Tuning a minibinder against a cupin domain

The target is a cupin domain-containing protein from an unclassified alphaproteobacterium. Its binding site lies mostly on beta strands, where hydrophobic and aromatic side chains sit among polar ones.

Target sequence: MKGVKDSSGLYEVERRAYHAARPGFRIAELQISPTQKVPWHYHTNVHDTFYVVTGAIRIFLQGPKEEVRLTAGQTYSVPPKRPHLVTNAGDASAVFLVLQGIGEYDFVPLADARTGERGRKNSDVKKSL

Starting binder, 69 residues: QVDKQIDGPGFTIFIFIQPDEKGRDVAFIVVIIDPNDPKARKEAEKEVEEYKKKNPNVIVDTIYIPIKR

Modelled complex:
């Protein structure tokens, strides 16, 4: 088995709440400190839609490599099987929603710690072509 | 996954559509709203009602999420 059904023991947050947790539809609210993160992972079946409530978050993604900064009211969607890392992009707590619909929920952490650091390929040292 | 997103002053609406066990379309409408902004609430409710009018054969389940600033 690659993933787990309950990710709460895999990383620390200041606060976690659920606005909906039905089969096939989940809405979570997370509060993270400036040093907390949701580590590199993907979901096998569900799409994530992020919505920022307060503060700022930064999402790092692979396949393809991407970095997205979100502030209050902004959103970004991550399809199934796309690895991503969620960080606090500011110096105060960030609060955001993760809307996860249709599909069986899991949390599949990445095994390679190097992918949790903003990518290390040659492209990291070059301008965008 | 998100079928539709509607942004307005003081609110955001996400609409997710999925079939139930009988194959009927169910729309889960998620309304993110400032609880201290009654004008935004009224406009969001208008958007939800407009969706229902345009989609009379869709079962609608609406969830309001109060967002405190």
């Amino acid at each position: 088995m690659k993933g787990v059904k309950d990710s709460s023991g895999l990383y620390e947050v200041e606060r976690r709440a659920y606005h909906a947790a039905r089969p096939g539809f989940r809405i979570a609210e997370l509060q993270i400190s400036p040093t907390q993160k949701v580590p590199w992972h993907y979901h096998t079946n569900v799409h994530d839609t992020f919505y920022v409530v307060t503060g700022a978050i930064r999402i790092f993604l692979q396949g393809p490599k991407e970095e997205v900064r979100l502030t209050a009211g902004q959103t970004y969607s991550v399809p199934p099987k796309r690895p991503h890392l969620v960080t606090n992009a500011g110096d105060a707590s960030a609060v955001f929603l993760v809307l996860q619909g249709i599909g069986e929920y899991d949390f599949v952490p990445l095994a390679d710690a190097r992918t949790g650091e903003r990518g290390r390929k040659n492209s990291d040292v070059k301008k965008s072509l | 996954q998100v079928d539709k997103q509607i942004d307005g002053p003081g609110f955001t609406i996400f609409i997710f559509i999925q079939p139930d066990e009988k194959g009927r379309d169910v729309a889960f409408i998620v309304v993110i709203i400032d609880p201290n902004d009654p004008k935004a609430r009224k406009e969001a409710e208008k958007e939800v009602e407009e969706y229902k009018k345009k989609n009379p054969n869709v079962i609608v389940d609406t969830i309001y999420i109060p967002i405190k600033r």

The binder's second, third and fourth strands lie against target residues including F25, I27, Y51, L97 and L99. All structures and changes in binding described here come from computation, not experiment. Every mutation is in the binder, and each variant is built on and compared with the best design so far, initially the starting sequence.

1. F14Y/V30M/I67L leaves predicted binding essentially unchanged. Binder F14 touches target T49, Y51, T75 and L99, but tyrosine keeps only Y51. The longer M30 trades target F25 and L99 for Y51 and L97, while L67 still meets target V53. The binder shifts, and its gains and losses may cancel.

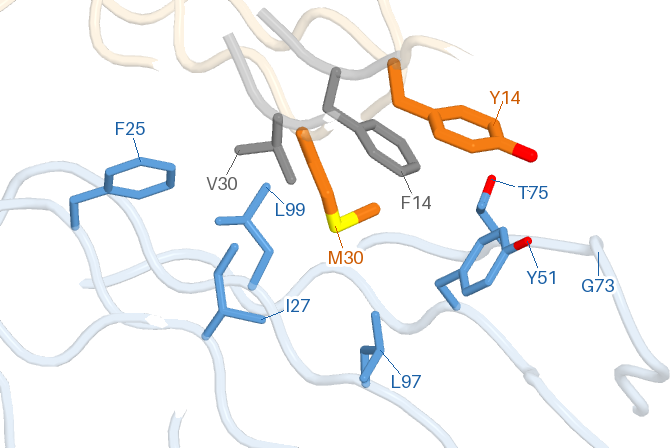
V30M and F14Y near target F25, I27, Y51, L97 and L99, with old side chains gray, new ones orange and target residues blue. Each close-up shows one of several predicted models, with close polar atoms joined by dashes; some don't hold up in repeat predictions, and the text doesn't count them.

2. With Q1I/I67W, the model finds the binder less likely to bind. Both loop positions keep their target partners, H47 for position 1 and V53 for position 67, and contacts are added elsewhere, so the contacts do not explain the decline.

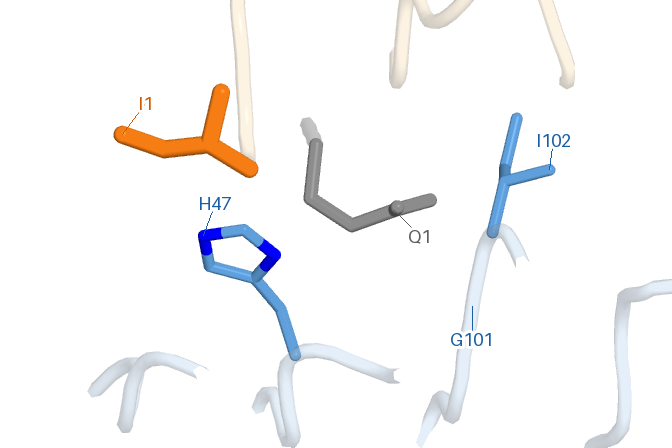
Q1I beside target H47, G101 and I102.

3. Q18H/I65K makes no real difference to predicted binding. Binder H18 stays against target I102. On strand 4, K65 gives up isoleucine's contact with target I27 but hydrogen-bonds to target H19, which may compensate for the lost packing.

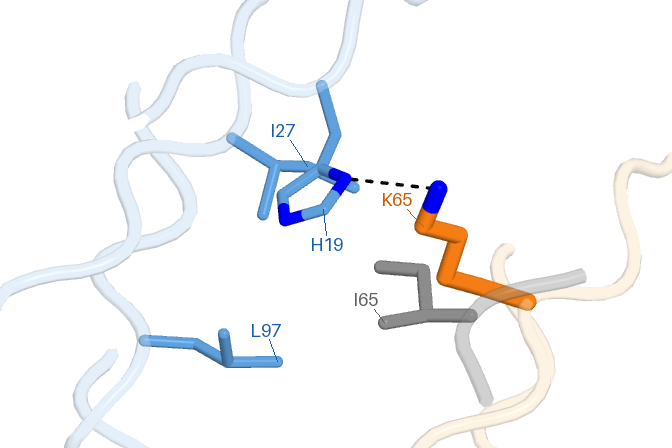
I65K with target H19, I27 and L97.

4. For Q18F/I32F, the modelled interface is about as good as before. Binder F18 keeps target I102. On strand 3, the larger F32 adds target L99 to Y51 and L97, while binder I65 loses target I27. Extra aromatic surface brings no net benefit here.

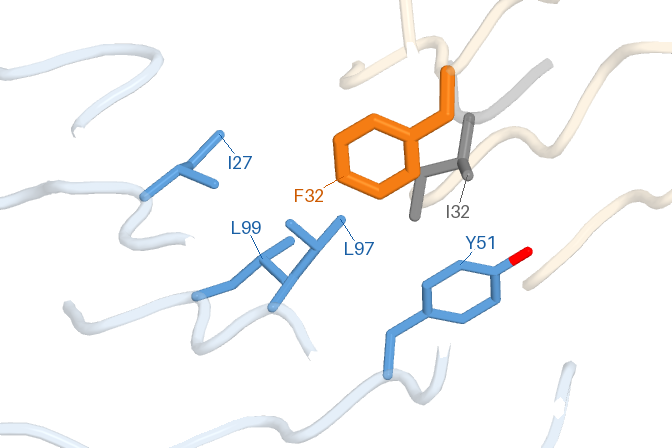
I32F among target I27, Y51, L97 and L99.

5. Q1L/R69S leaves the binder about as likely to bind, by the model. Leucine meets target H47 as glutamine does, and neither residue at the binder's last position has a lasting target contact. Both ends seem tolerant, and the starting design remains the best so far.

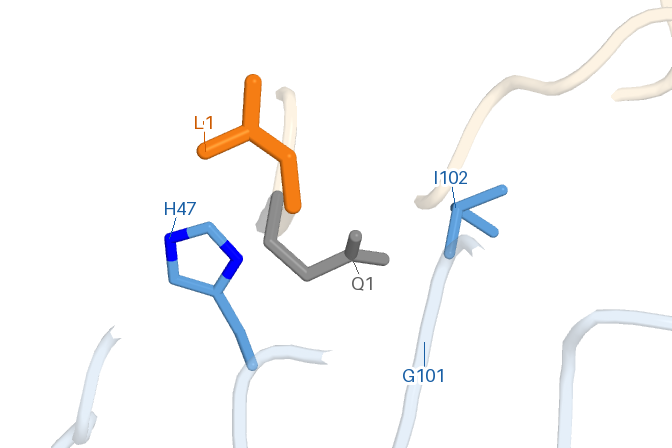
Q1L near target H47, G101 and I102.

6. T12E/D61H sharply reduces predicted binding, and the model cannot place the binder reliably. In the starting design, binder T12 rests against target Y51 and binder D61 forms a salt bridge with target R22. A new charge beside the ring or the lost acid beside the arginine could be responsible.

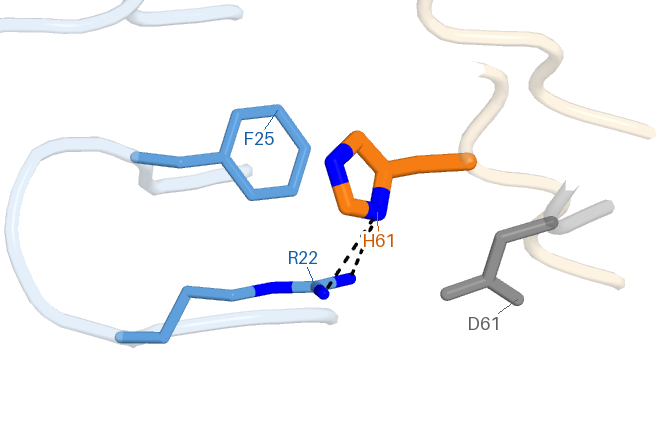
D61H with target R22 and F25.

7. Q1L/F28L/I32E is far less likely to bind, by the model, and has no dependable docked position. Q1L is tolerated in variant 5, which points toward the other mutations. Binder position 28 loses the ring that meets target F25, and position 32 brings a charge to target Y51 and L97, where burying it is probably costly.

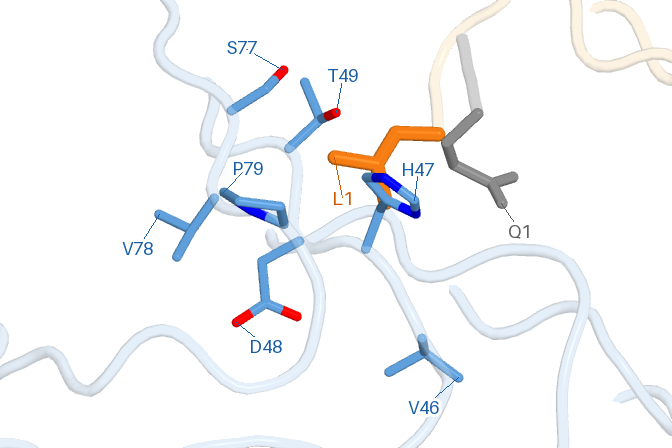
Q1L, overlaid on the earlier design's pose, near target H47, T49 and S77.

8. The modelled interface deteriorates severely with V2T/F16L/V30M, leaving the binder's placement uncertain. Originally, binder V2 touches target T49, while binder F16 and V30 share target F25 and L99. Reshaping both residues over this hydrophobic patch may spoil the fit, though no mutation is tested alone.

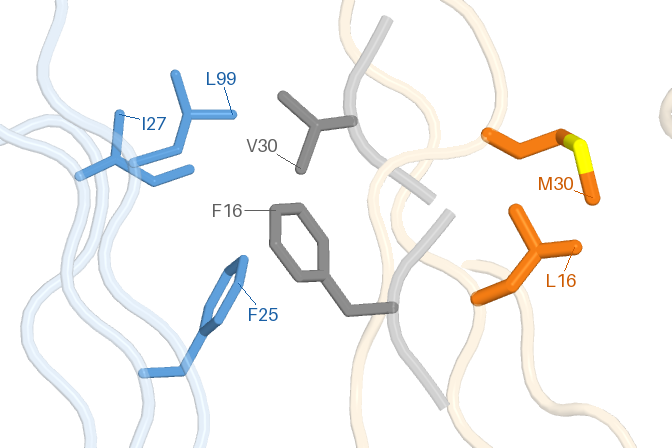
V30M and F16L, overlaid on the earlier design's pose, with target F25, I27 and L99.

9. Predicted binding is greatly reduced by F14L/D61R, and no reliable complex emerges. Leucine removes the binder ring that spans target T49, Y51, T75 and L99. Arginine puts a positive charge in place of target R22's salt-bridge partner. Either could be damaging.

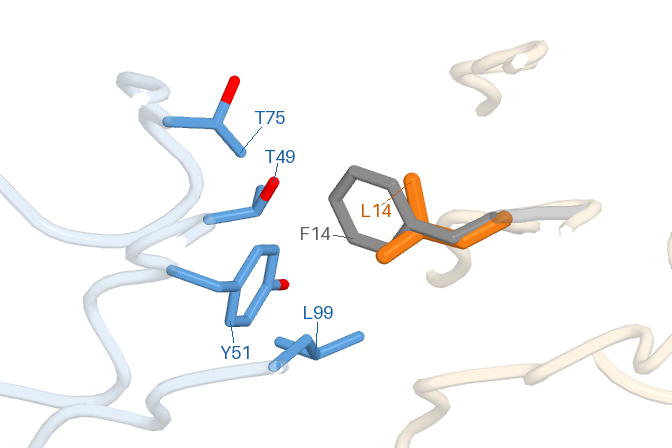
F14L, overlaid on the earlier design's pose, among target T49, Y51, T75 and L99.

10. I17R/F28H greatly improves predicted binding and becomes the best design so far. Binder position 17 only grazes target I102 before and after, and H28 meets target F25 as phenylalanine does. A smaller, more polar ring may suit this spot, but the contacts neither explain the gain nor show which mutation supplies it.

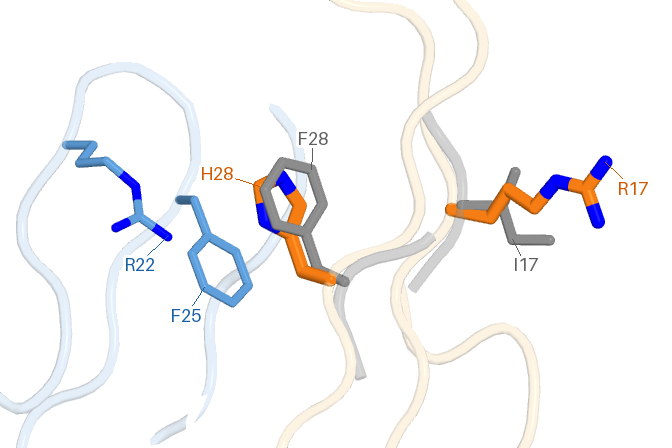
F28H and I17R, shown with target R22 and F25.

11. T12F/I65N makes the binder much less likely to bind, by the model, with no trustworthy placement. In the best design so far, binder T12 touches target Y51, and binder I65 touches target H19, I27 and L97. Phenylalanine may crowd the tyrosine, and asparagine, short and polar, may cover that patch poorly.

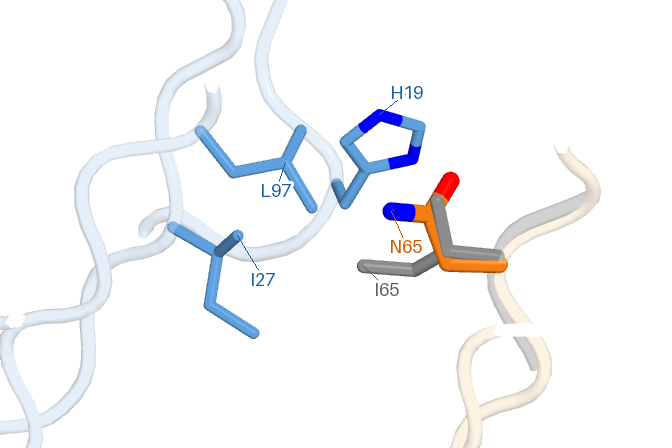
I65N, overlaid on the earlier design's pose, with target H19, I27 and L97.

12. With F14I/I63V/I65Y, the modelled interface deteriorates. Binder I14 keeps only target L99, and position 63 moves from target F25 to A20 and I27. Binder Y65 loses target I27 but hydrogen-bonds to target E29. The new contacts plausibly fail to make up for the missing ring at 14.

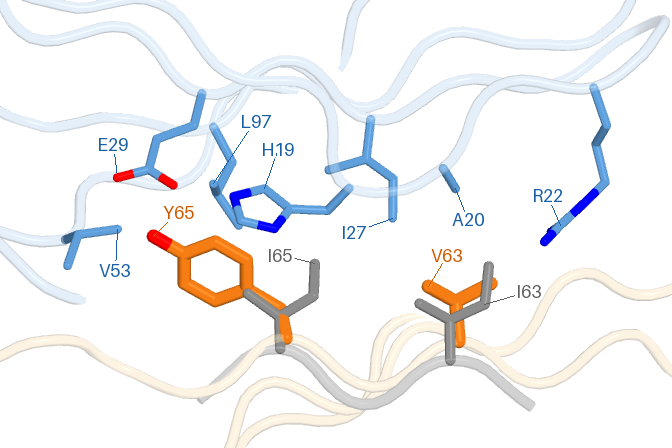
I65Y and I63V near target H19, A20, I27, E29 and L97.

13. Predicted binding is reduced for Q1L/F14V/R69M. Binder L1 keeps target H47, and M69 just brushes target Y51. The small V14 holds target L99 but no longer reaches T49, Y51 or T75, again suggesting that a branched aliphatic side chain cannot stand in for this ring.

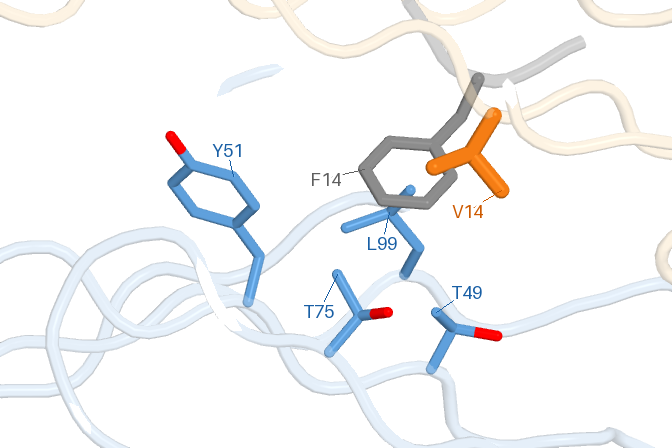
F14V with target T49, Y51, T75 and L99.

14. F14V/F16Y/R69Y is far less likely to bind, by the model. Binder V14 again reaches only target L99, and Y16 keeps target F25 while losing L99 and G101. Binder Y69 gains a hydrogen bond to target Y51. The steeper fall than in variant 13 may reflect a hydroxyl ill suited to position 16's hydrophobic surroundings.

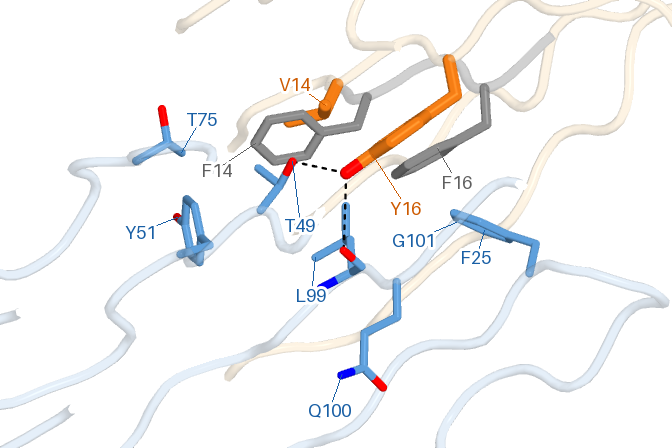
F16Y and F14V near target F25, T49, Y51, L99 and G101.

15. H28A/I32F causes a large drop in predicted binding. Alanine hardly reaches target F25, and binder F32 swaps target Y51 for L99. The binder shifts, with its V30, I63 and I65 each losing hydrophobic contact. Since I32F is tolerated in variant 4, the missing ring at 28 is a plausible cause, although the background differs.

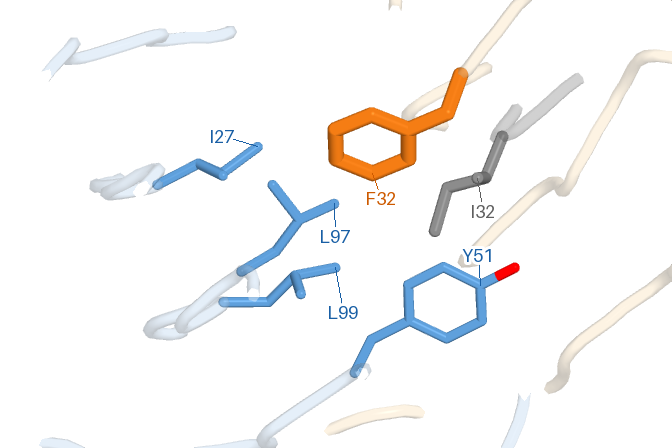
I32F beside target I27, Y51, L97 and L99.

16. The modelled interface improves greatly with D3H/D25E/D34K, which joins I17R/F28H in the best design so far. None of these positions has a steady target contact, before or after. Elsewhere, binder Q1 gains a backbone-to-backbone hydrogen bond with target G101, and binder Q18 bonds to the backbone of target P23. Binder F16 trades target G101 for I102, and binder I63 leaves target F25. The effect seems indirect, perhaps through charge or local conformation.

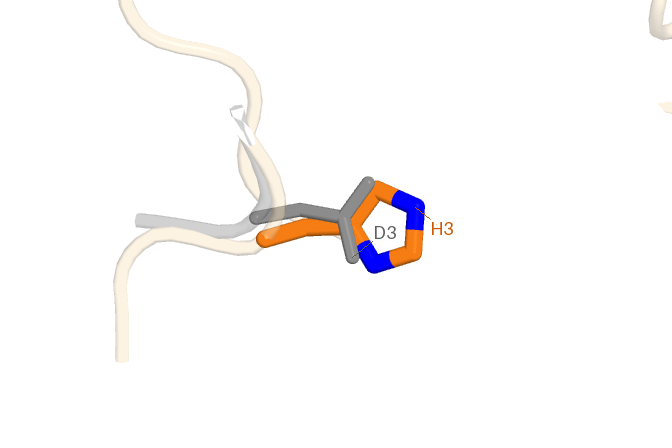
D3H, with no target residue close enough to be drawn.

17. Q1D/F16E reduces predicted binding. Binder D1 loses target H47 and the backbone bond to G101. Binder E16 leaves target F25 and L99, touching G101 and I102 and hydrogen-bonding to the latter's backbone. That polar link probably does not repay the lost hydrophobic cover.

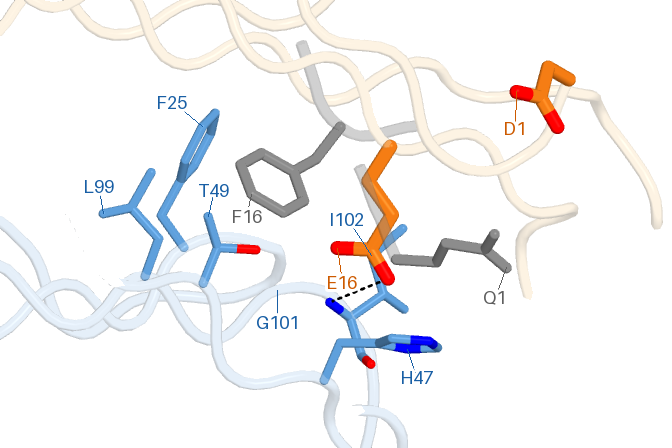
F16E and Q1D with target F25, H47, L99, G101 and I102.

18. By the model, Q1L/F16L/I65L is much less likely to bind. Binder L1 keeps target H47 but loses the G101 bond, L16 loses target L99, and L65 loses target L97. Even these conservative swaps at 16 and 65 thin the packing, suggesting that shape matters as well as hydrophobicity.

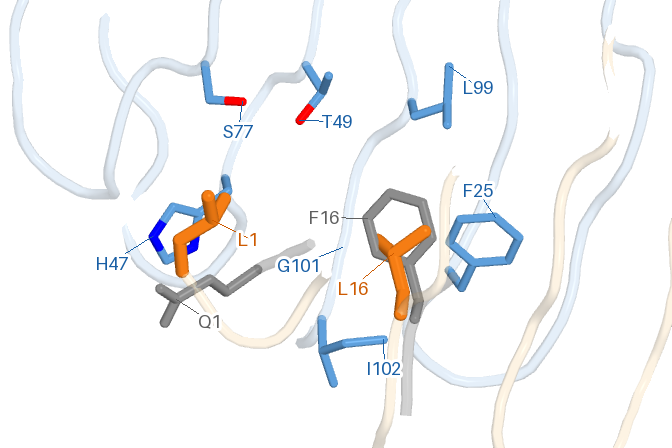
F16L and Q1L near target F25, H47, L99, G101 and I102.

19. With I32F/D61K, predicted binding falls steeply and the binder has no reliable position. Phenylalanine adds bulk where binder I32 meets target Y51 and L97, and lysine replaces the acid paired with target R22. As in variants 6 and 9, removing that acid accompanies a collapse, though never as the sole mutation.

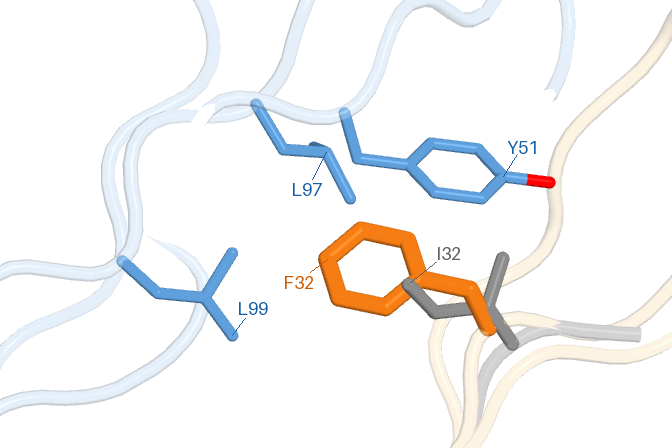
I32F, overlaid on the earlier design's pose, with target Y51, L97 and L99.

The best design overall is variant 16, carrying D3H/I17R/D25E/F28H/D34K. It has a confidently modelled interface and far better predicted binding than the start.

Final sequence: QVHKQIDGPGFTIFIFRQPDEKGREVAHIVVIIKPNDPKARKEAEKEVEEYKKKNPNVIVDTIYIPIKR

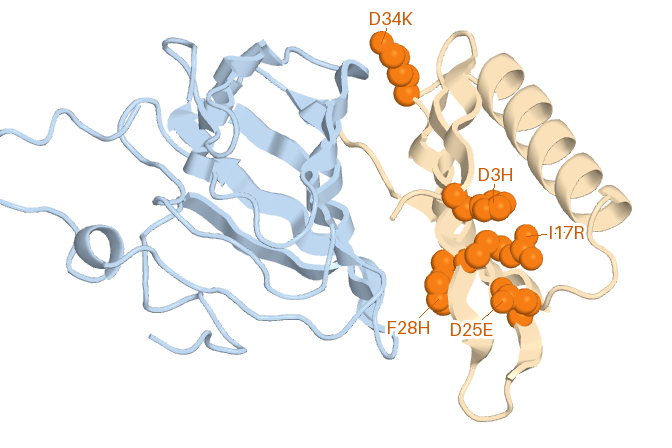
The final complex, with the target pale blue, the binder pale orange and the side chains that differ from the start as orange spheres.

The predictions favor a binder that covers the target's hydrophobic strands with well-fitted side chains: phenylalanine at binder 14 over target T49, Y51, T75 and L99, and at binder 16 over target F25, L99 and I102. Binder V30, I32 and I65 extend that cover to target I27 and L97. Around it, they favor an acid at binder 61 facing target R22, histidine at binder 28 beside target R22 and F25, a small residue like threonine at binder 12, and hydrogen bonds to the target backbone at P23 and G101. Mutations with little or no direct contact feature in both gains, so positions outside the interface deserve attention too.

The predictions weigh against aliphatic residues at binder 14, any of the tested replacements for binder F16, a charge at 32, loss of the ring at 28 and loss of the acid at 61. Each of these lessons is an inference from mutations made in combination.